User: How can an antibody grip a surface where aromatic and aliphatic side chains lie among acidic ones, whose charges are costly to bury? The target is a DUF6984 domain-containing protein from Bacteroidota.

Target: MKLNNIRKLNIEEEILLEELIHRSIKVISPDWKNDLLVASLEDGGMGSLALFPCDTLNKVRHFGSQVSECQFRDTDGVLVVASLYLDEDDKLYELDMWKVDFSKLINIPTHFEDVEYSNK

Starting antibody Fv: VH: QVQLQESGPGLVKPSETLSLTCTVSGFFLTNDFFHWVRQAPGKGLEWLGVIDAGGHTAYNTPFTSRLTISVDTSKNQFSLKLSSVTAADTAVYYCARSHMRIIYHWGQGTLVTVSS VL: EIVLTQSPDFQSVTPKEKVTITCRASQSVYNYLHWYQQKPDQSPKLLIKHSTSLVSGIPSRFSGSGSGTDFTLTINSLEAEDAATYYCQQSGGGGMTFGQGTKLEIK

A model of the two together, with the target as the first chain:
Amino acid sequence: MKLNNIRKLNIEEEILLEELIHRSIKVISPDWKNDLLVASLEDGGMGSLALFPCDTLNKVRHFGSQVSECQFRDTDGVLVVASLYLDEDDKLYELDMWKVDFSKLINIPTHFEDVEYSNK
Amino acid sequence: QVQLQESGPGLVKPSETLSLTCTVSGFFLTNDFFHWVRQAPGKGLEWLGVIDAGGHTAYNTPFTSRLTISVDTSKNQFSLKLSSVTAADTAVYYCARSHMRIIYHWGQGTLVTVSS
Amino acid sequence: EIVLTQSPDFQSVTPKEKVTITCRASQSVYNYLHWYQQKPDQSPKLLIKHSTSLVSGIPSRFSGSGSGTDFTLTINSLEAEDAATYYCQQSGGGGMTFGQGTKLEIK
């Protein structure tokens, strides 16, 4: 994977990632924003990000675990599912954004929904 | 433990509407999604579409004019209607369940034959 | 639509040998590429998610690799019960699509 689009989070991405980190089943350091770099993934513009915490750009890294999720509706009413993944060393790894019709993401809101258990 | 069960007629006449129901055991999570996938005899798998618990759908492009997927959460069911069928629609139809965008559980499948 | 092309379509294989199946995507799907096994008269079973992540309960002789457009499923020491059809499937964009399948038979 080429890394030629490395950047910092924008404000909307930061708000979403803060929510996902708050929901995480694993403890994530409160200084997680320090030196965090991201790259947009080639997902058709749905907004998924590779996450590069301090000193990880030069490392081979693998999926570890999903630690949180939330959902929201995009401006066009379509559901978007957001997931936070850590690598095998429990470092921030990926923000997975799946808009369920696979169309481009329009907007990340400031309020996010929980998972519902409707048939338990 | 079986979590998904397809049901419906095994024989449908050409030009009519194919109608199937999938009964889901257990709970509906808002991040669980329900899919229809089919497999013509001796052929590969073909994704038809997806629905969430709120009734929002996405369809595979060739099917957008003929396919309707719906959900009835009070019955733990989701359904498929495929209109104007031909012999090319003869297949085993699977309902399937994904967490996010990864299908992890499949029903047993039901063969639907389109024949006069 | 993202087209997945598997190779080979069919392979006759000897137990204990290493088997490699490839999947090429018509455009990048990053790591949103998954592998399924389907035995005769059974529904598909998820083997590998996110290109490389082995699903719990799947034997360690199965492995996956690749990202972007080129992906590989490897069976490092084939067993007789591995005779099946294998499908790659993408969820990276344009809906979900499957490769055409690779059938493995035992010699």

Advisor: It has to cover the greasy patches while leaving the acids either water or a polar partner. All structures and binding outcomes here are computed predictions, not measurements. Numbering runs sequentially along each chain, without an antibody scheme.

User: Is light-chain S91Y a favourable change?

Advisor: No, it is predicted to be strongly unfavourable. This CDR-L3 serine only grazes target Phe102. With tyrosine, the complex has no reliable modelled arrangement, so lack of room for the ring is just a guess.

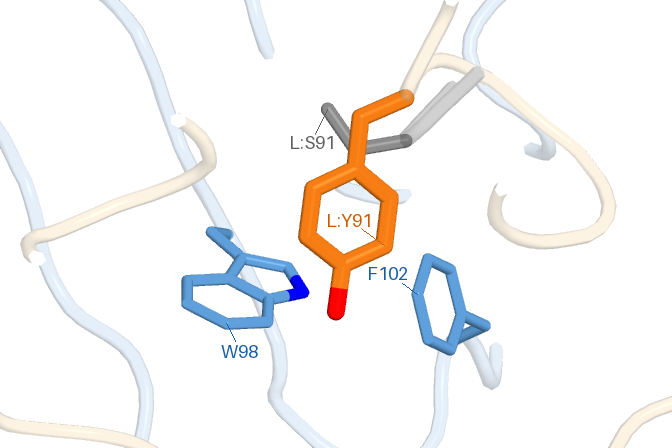
Light-chain S91Y, with the old side chain gray, the new one orange, and target Trp98 and Phe102 blue. The close-ups each come from a single predicted structure, whose polar contacts are dashed; only those that persist from model to model count as bonds in the text.

User: True or false: the light-chain Y32K mutant and the starting design bind about equally.

Advisor: False; the mutant is predicted to bind far better and becomes the current lead. In CDR-L1, tyrosine hydrogen-bonds to target Ser48 and Glu94 and rests against Asp96. Lysine forms salt bridges with both acids, suggesting that this patch prefers a positive charge. Elsewhere, heavy-chain Arg101 gains contact with target Phe102, while light-chain Ser28 loses target Glu42.

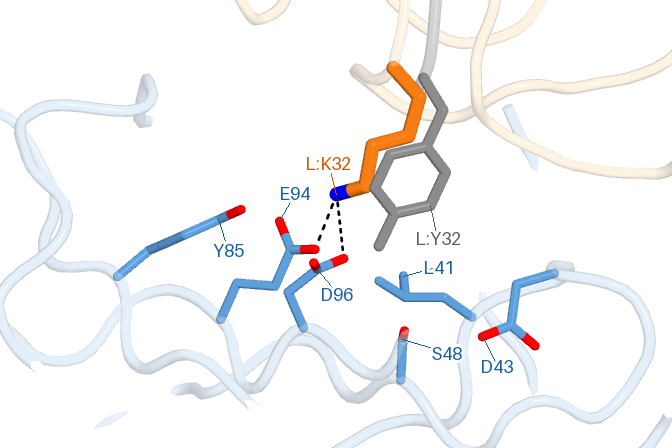
Light-chain Y32K with target Ser48, Glu94 and Asp96.

User: What is the expected effect of light-chain N31H?

Advisor: It is expected to enhance binding, and it is kept. The CDR-L1 asparagine hydrogen-bonds to target Tyr93. Histidine bonds to target Glu94 instead and nestles against Phe63, Tyr85 and Tyr93. A flat, polar ring probably suits aromatics bordering an acid.

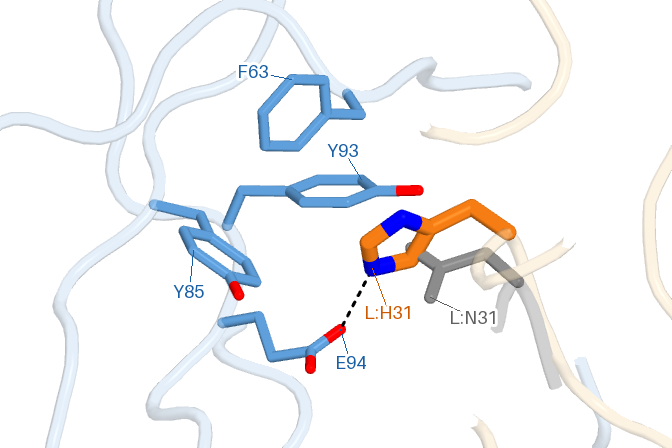
Light-chain N31H with target Phe63, Tyr85, Tyr93 and Glu94.

User: If we swap in light-chain H31L, does the antibody hold on any differently?

Advisor: Yes, its predicted hold is far weaker, so histidine stays. Leucine still meets target Phe63 and Tyr93, but loses Tyr85 and the hydrogen bond to Glu94. Greasiness alone seems insufficient here.

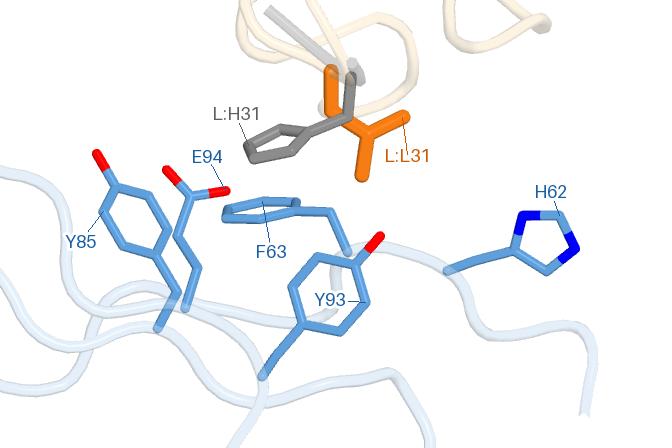
Light-chain H31L with target Phe63, Tyr85, Tyr93 and Glu94.

User: Does heavy-chain H56E favour binding?

Advisor: It is predicted to be neutral and is not adopted. The CDR-H2 histidine hydrogen-bonds to the backbone of target Gly77, whereas glutamate merely brushes target Arg73 and Val100. That bond appears dispensable.

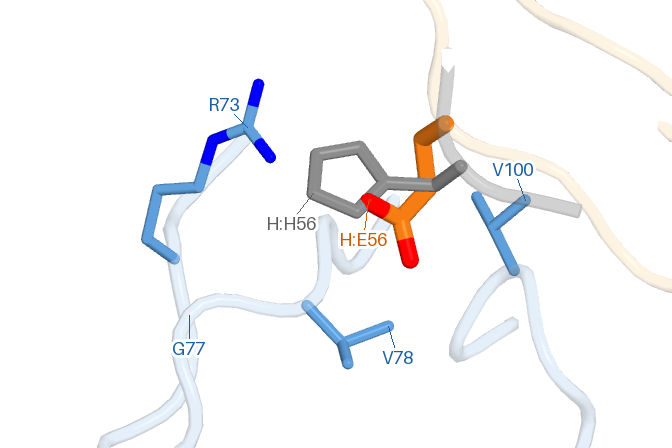
Heavy-chain H56E with target Arg73, Gly77 and Val100.

User: Light-chain H50V binds about as well as the current lead. True or false?

Advisor: False; its computed binding is far worse, and the lead stands. The CDR-L2 histidine lies against target Phe63 and Tyr85, but valine reaches only Phe63. Light-chain His31 also loses target Tyr93, while heavy-chain Phe27 gains target Asn119. A short, branched side chain may fit this aromatic patch poorly.

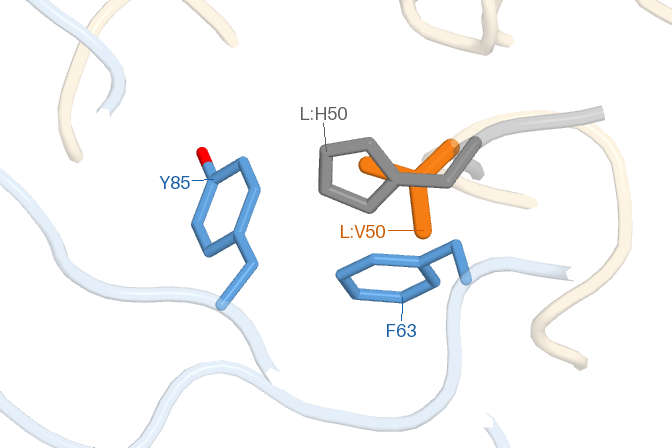
Light-chain H50V with target Phe63 and Tyr85.

User: What should heavy-chain H99R do to binding?

Advisor: It is expected to have essentially no effect, so histidine remains. This CDR-H3 residue hydrogen-bonds to target Glu69, while arginine finds no lasting partner. Evidently a nearby acid does not guarantee a salt bridge.

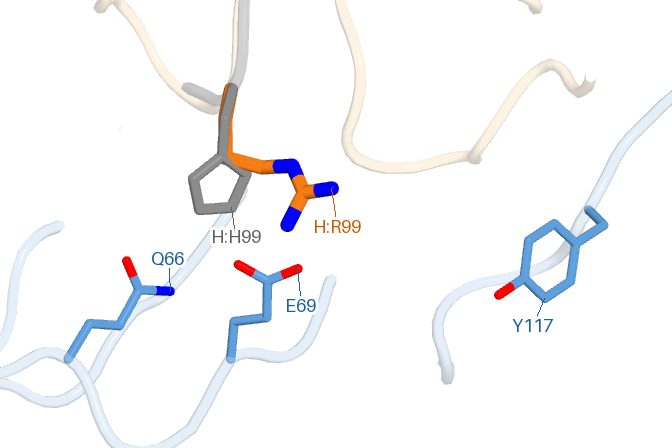
Heavy-chain H99R with target Gln66, Glu69 and Tyr117.

User: Does the grip change with heavy-chain N31I?

Advisor: Yes, the modelled grip weakens, and the change is dropped. Both side chains touch target Val115 from CDR-H1, so the contacts do not explain the loss. The surroundings may favour a polar residue.

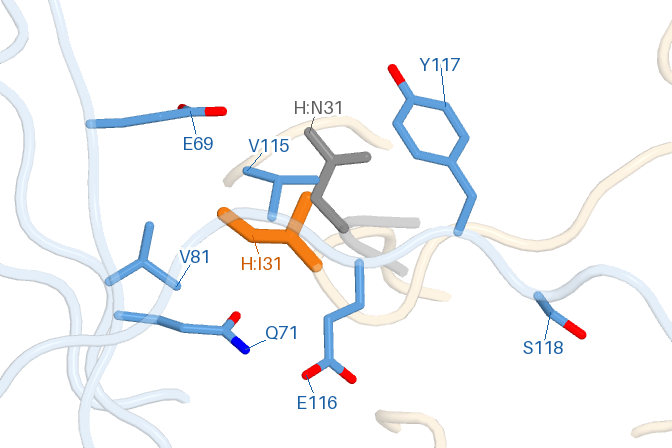
Heavy-chain N31I with target Glu69, Gln71, Val115 and Glu116.

User: Are heavy-chain Y104P and light-chain Y30R favourable together?

Advisor: No, the pair is predicted to be unfavourable, and neither is kept. Heavy-chain position 104, in CDR-H3, makes no persistent target contact either way, though proline could alter the loop. In CDR-L1, tyrosine touches target Met1, Leu41 and Glu42, hydrogen-bonding to the Glu42 backbone. Arginine keeps Leu41 and turns to target Tyr93 and a salt bridge with Glu94.

Light-chain His31 loses its own bond to that acid, perhaps through competition. Heavy-chain Met100 also loses target Trp98, while heavy-chain Asn31 gains target Gln71. Neither change can be blamed alone.

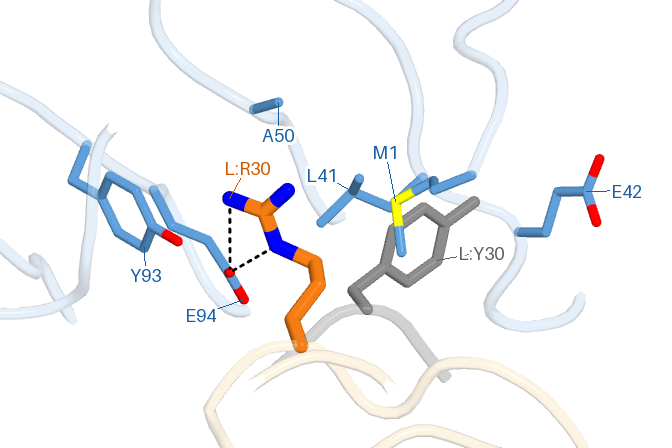
Light-chain Y30R with target Met1, Leu41, Glu42, Tyr93 and Glu94.

User: True or false: light-chain G92K plus G93S leaves binding about the same.

Advisor: False; predicted binding improves, and both join the current lead. The CDR-L3 glycines hardly reach the target. Now lysine hydrogen-bonds to the backbone of target Glu42, and serine sits against target Asp43. Either or both could be responsible. Light-chain His31 and His50 lose target Tyr93 and Tyr85 respectively, so losing those contacts cannot by itself explain the light-chain H50V result.

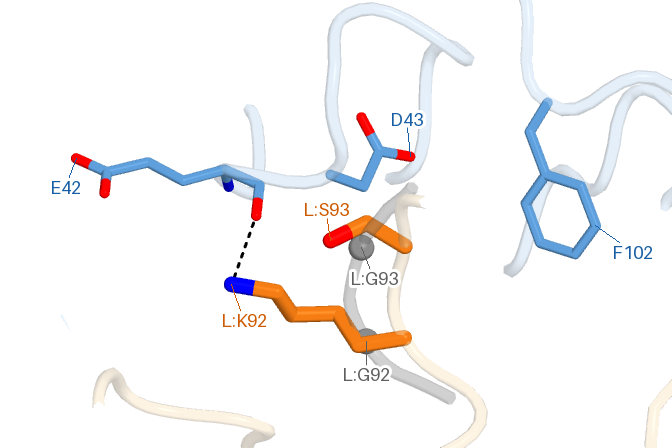
Light-chain G92K and G93S with target Glu42, Asp43 and Phe102.

User: What effect is expected from heavy-chain M100D with light-chain G94S?

Advisor: Essentially none is expected, and neither is carried forward. The CDR-H3 methionine covers target Val81 and Trp98. Aspartate retains only Trp98 and brings a like charge near target Asp96. In CDR-L3, glycine and serine both skim target Phe102. The contacts leave the absence of a penalty unexplained.

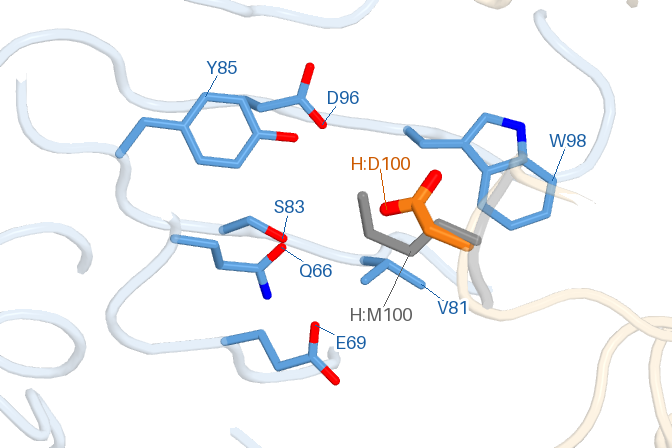
Heavy-chain M100D with target Val81, Asp96 and Trp98.

User: With heavy-chain T30S and N31S swapped in, is the hold any different?

Advisor: Not really; the predicted hold is as before, and the lead is unchanged. In CDR-H1, position 30 keeps its hydrogen bonds to target Gln71 and Glu116. Position 31 gives up target Glu69 and Val115 but still bonds to the Glu116 backbone, which may be why small polar residues suffice. Heavy-chain Leu29 gains contact with target Glu116, and light-chain His31 and His50 regain target Tyr93 and Tyr85.

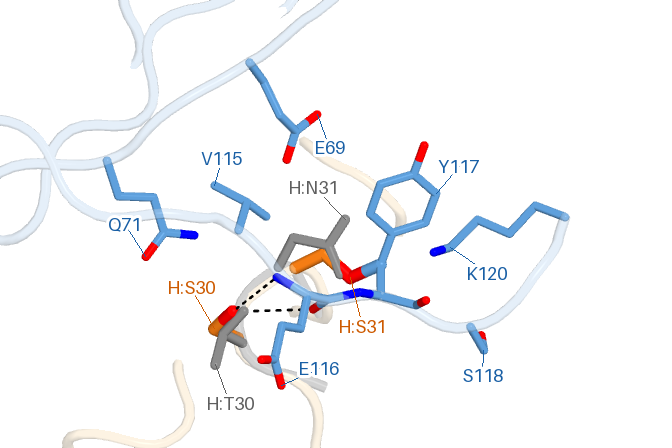
Heavy-chain T30S and N31S with target Glu69, Gln71, Val115 and Glu116.

User: Would heavy-chain A58N be favourable?

Advisor: No, the prediction is unfavourable, so alanine stays. Both residues press against target Asp101 and Phe102 from CDR-H2, and light-chain His31 regains target Tyr93. The contacts give no clear cause, though a larger polar group may be awkward to bury here.

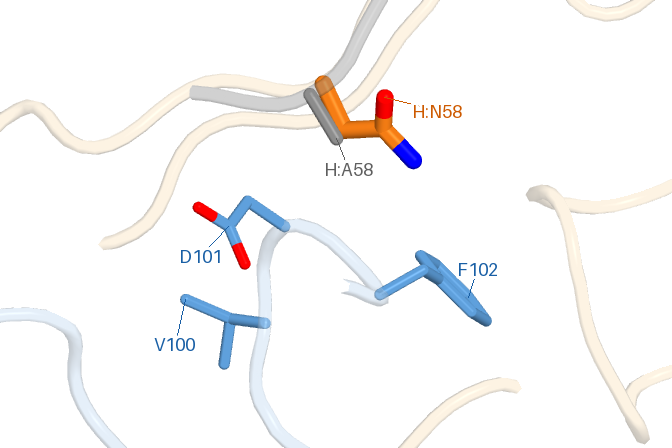
Heavy-chain A58N with target Val100, Asp101 and Phe102.

User: Heavy-chain F28M and the current lead bind about equally. Is that true?

Advisor: True, they are computed to be about equal, and phenylalanine is retained. Neither CDR-H1 side chain engages the target consistently. Heavy-chain Asn31 loses its hydrogen bond to target Glu69, apparently at little cost.

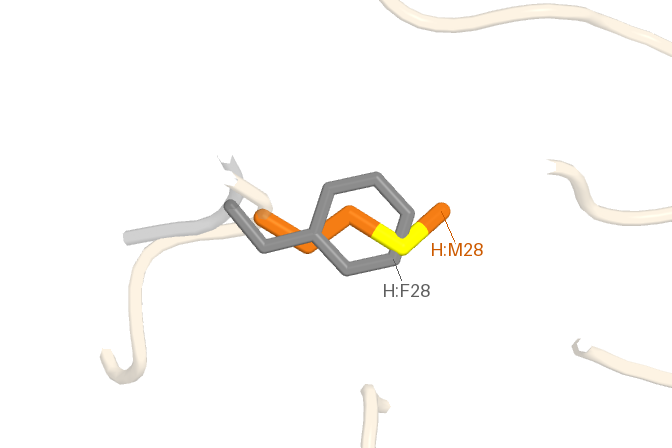
Heavy-chain F28M, with no target residue close enough to draw.

User: How is light-chain Y30H expected to affect binding?

Advisor: It is expected to diminish binding, so tyrosine stays. Histidine preserves the CDR-L1 contact with target Leu41 but loses the hydrogen bond to the Glu42 backbone, plausibly because it is shorter. Light-chain His31 and His50 recover target Tyr93 and Tyr85 without making up the difference.

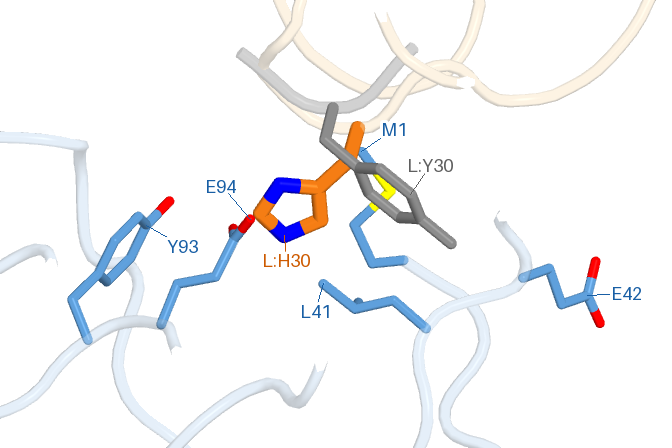
Light-chain Y30H with target Leu41 and Glu42.

User: Which design comes out best overall?

Advisor: The one carrying light-chain N31H, Y32K, G92K and G93S. It is predicted to bind far better than the start, with a confidently modelled interface.

Final design: VH: QVQLQESGPGLVKPSETLSLTCTVSGFFLTNDFFHWVRQAPGKGLEWLGVIDAGGHTAYNTPFTSRLTISVDTSKNQFSLKLSSVTAADTAVYYCARSHMRIIYHWGQGTLVTVSS VL: EIVLTQSPDFQSVTPKEKVTITCRASQSVYHKLHWYQQKPDQSPKLLIKHSTSLVSGIPSRFSGSGSGTDFTLTINSLEAEDAATYYCQQSKSGGMTFGQGTKLEIK

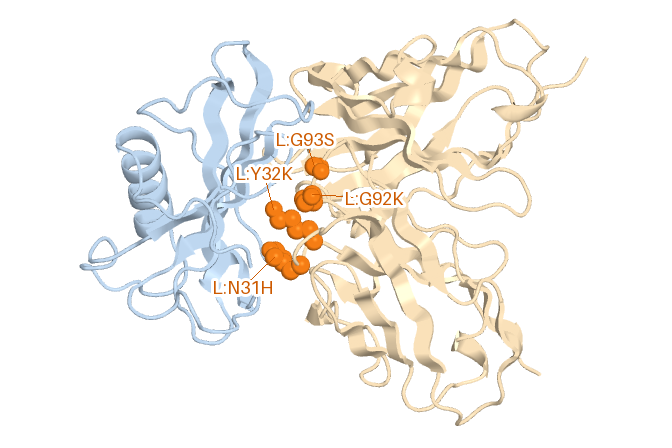
The whole final complex, with the target pale blue, the antibody pale orange, and side chains that differ from the start as orange spheres.

User: What does this target want from a binder?

Advisor: The predictions favour a positive charge at light-chain 32, facing target Glu94 and Asp96, and polar rings at light-chain 31 and 50, against the aromatic patch around target Phe63. Along the target's Leu41 to Asp43 loop, they favour light-chain Tyr30 and, as a pair, light-chain Lys92 and Ser93.

Heavy-chain Phe33 covers target Leu79, Val81, Trp98 and Val100, and heavy-chain Arg101 pairs with target Asp96, although no mutant tests either. Heavy-chain 31 seems best small and polar, while heavy-chain 28, 56 and 99 tolerate the replacements tried.

The predictions argue against a bulky ring at light-chain 91, aliphatic replacements at light-chain 31 and 50 or heavy-chain 31, a shorter ring at light-chain 30, and asparagine in place of the compact heavy-chain Ala58.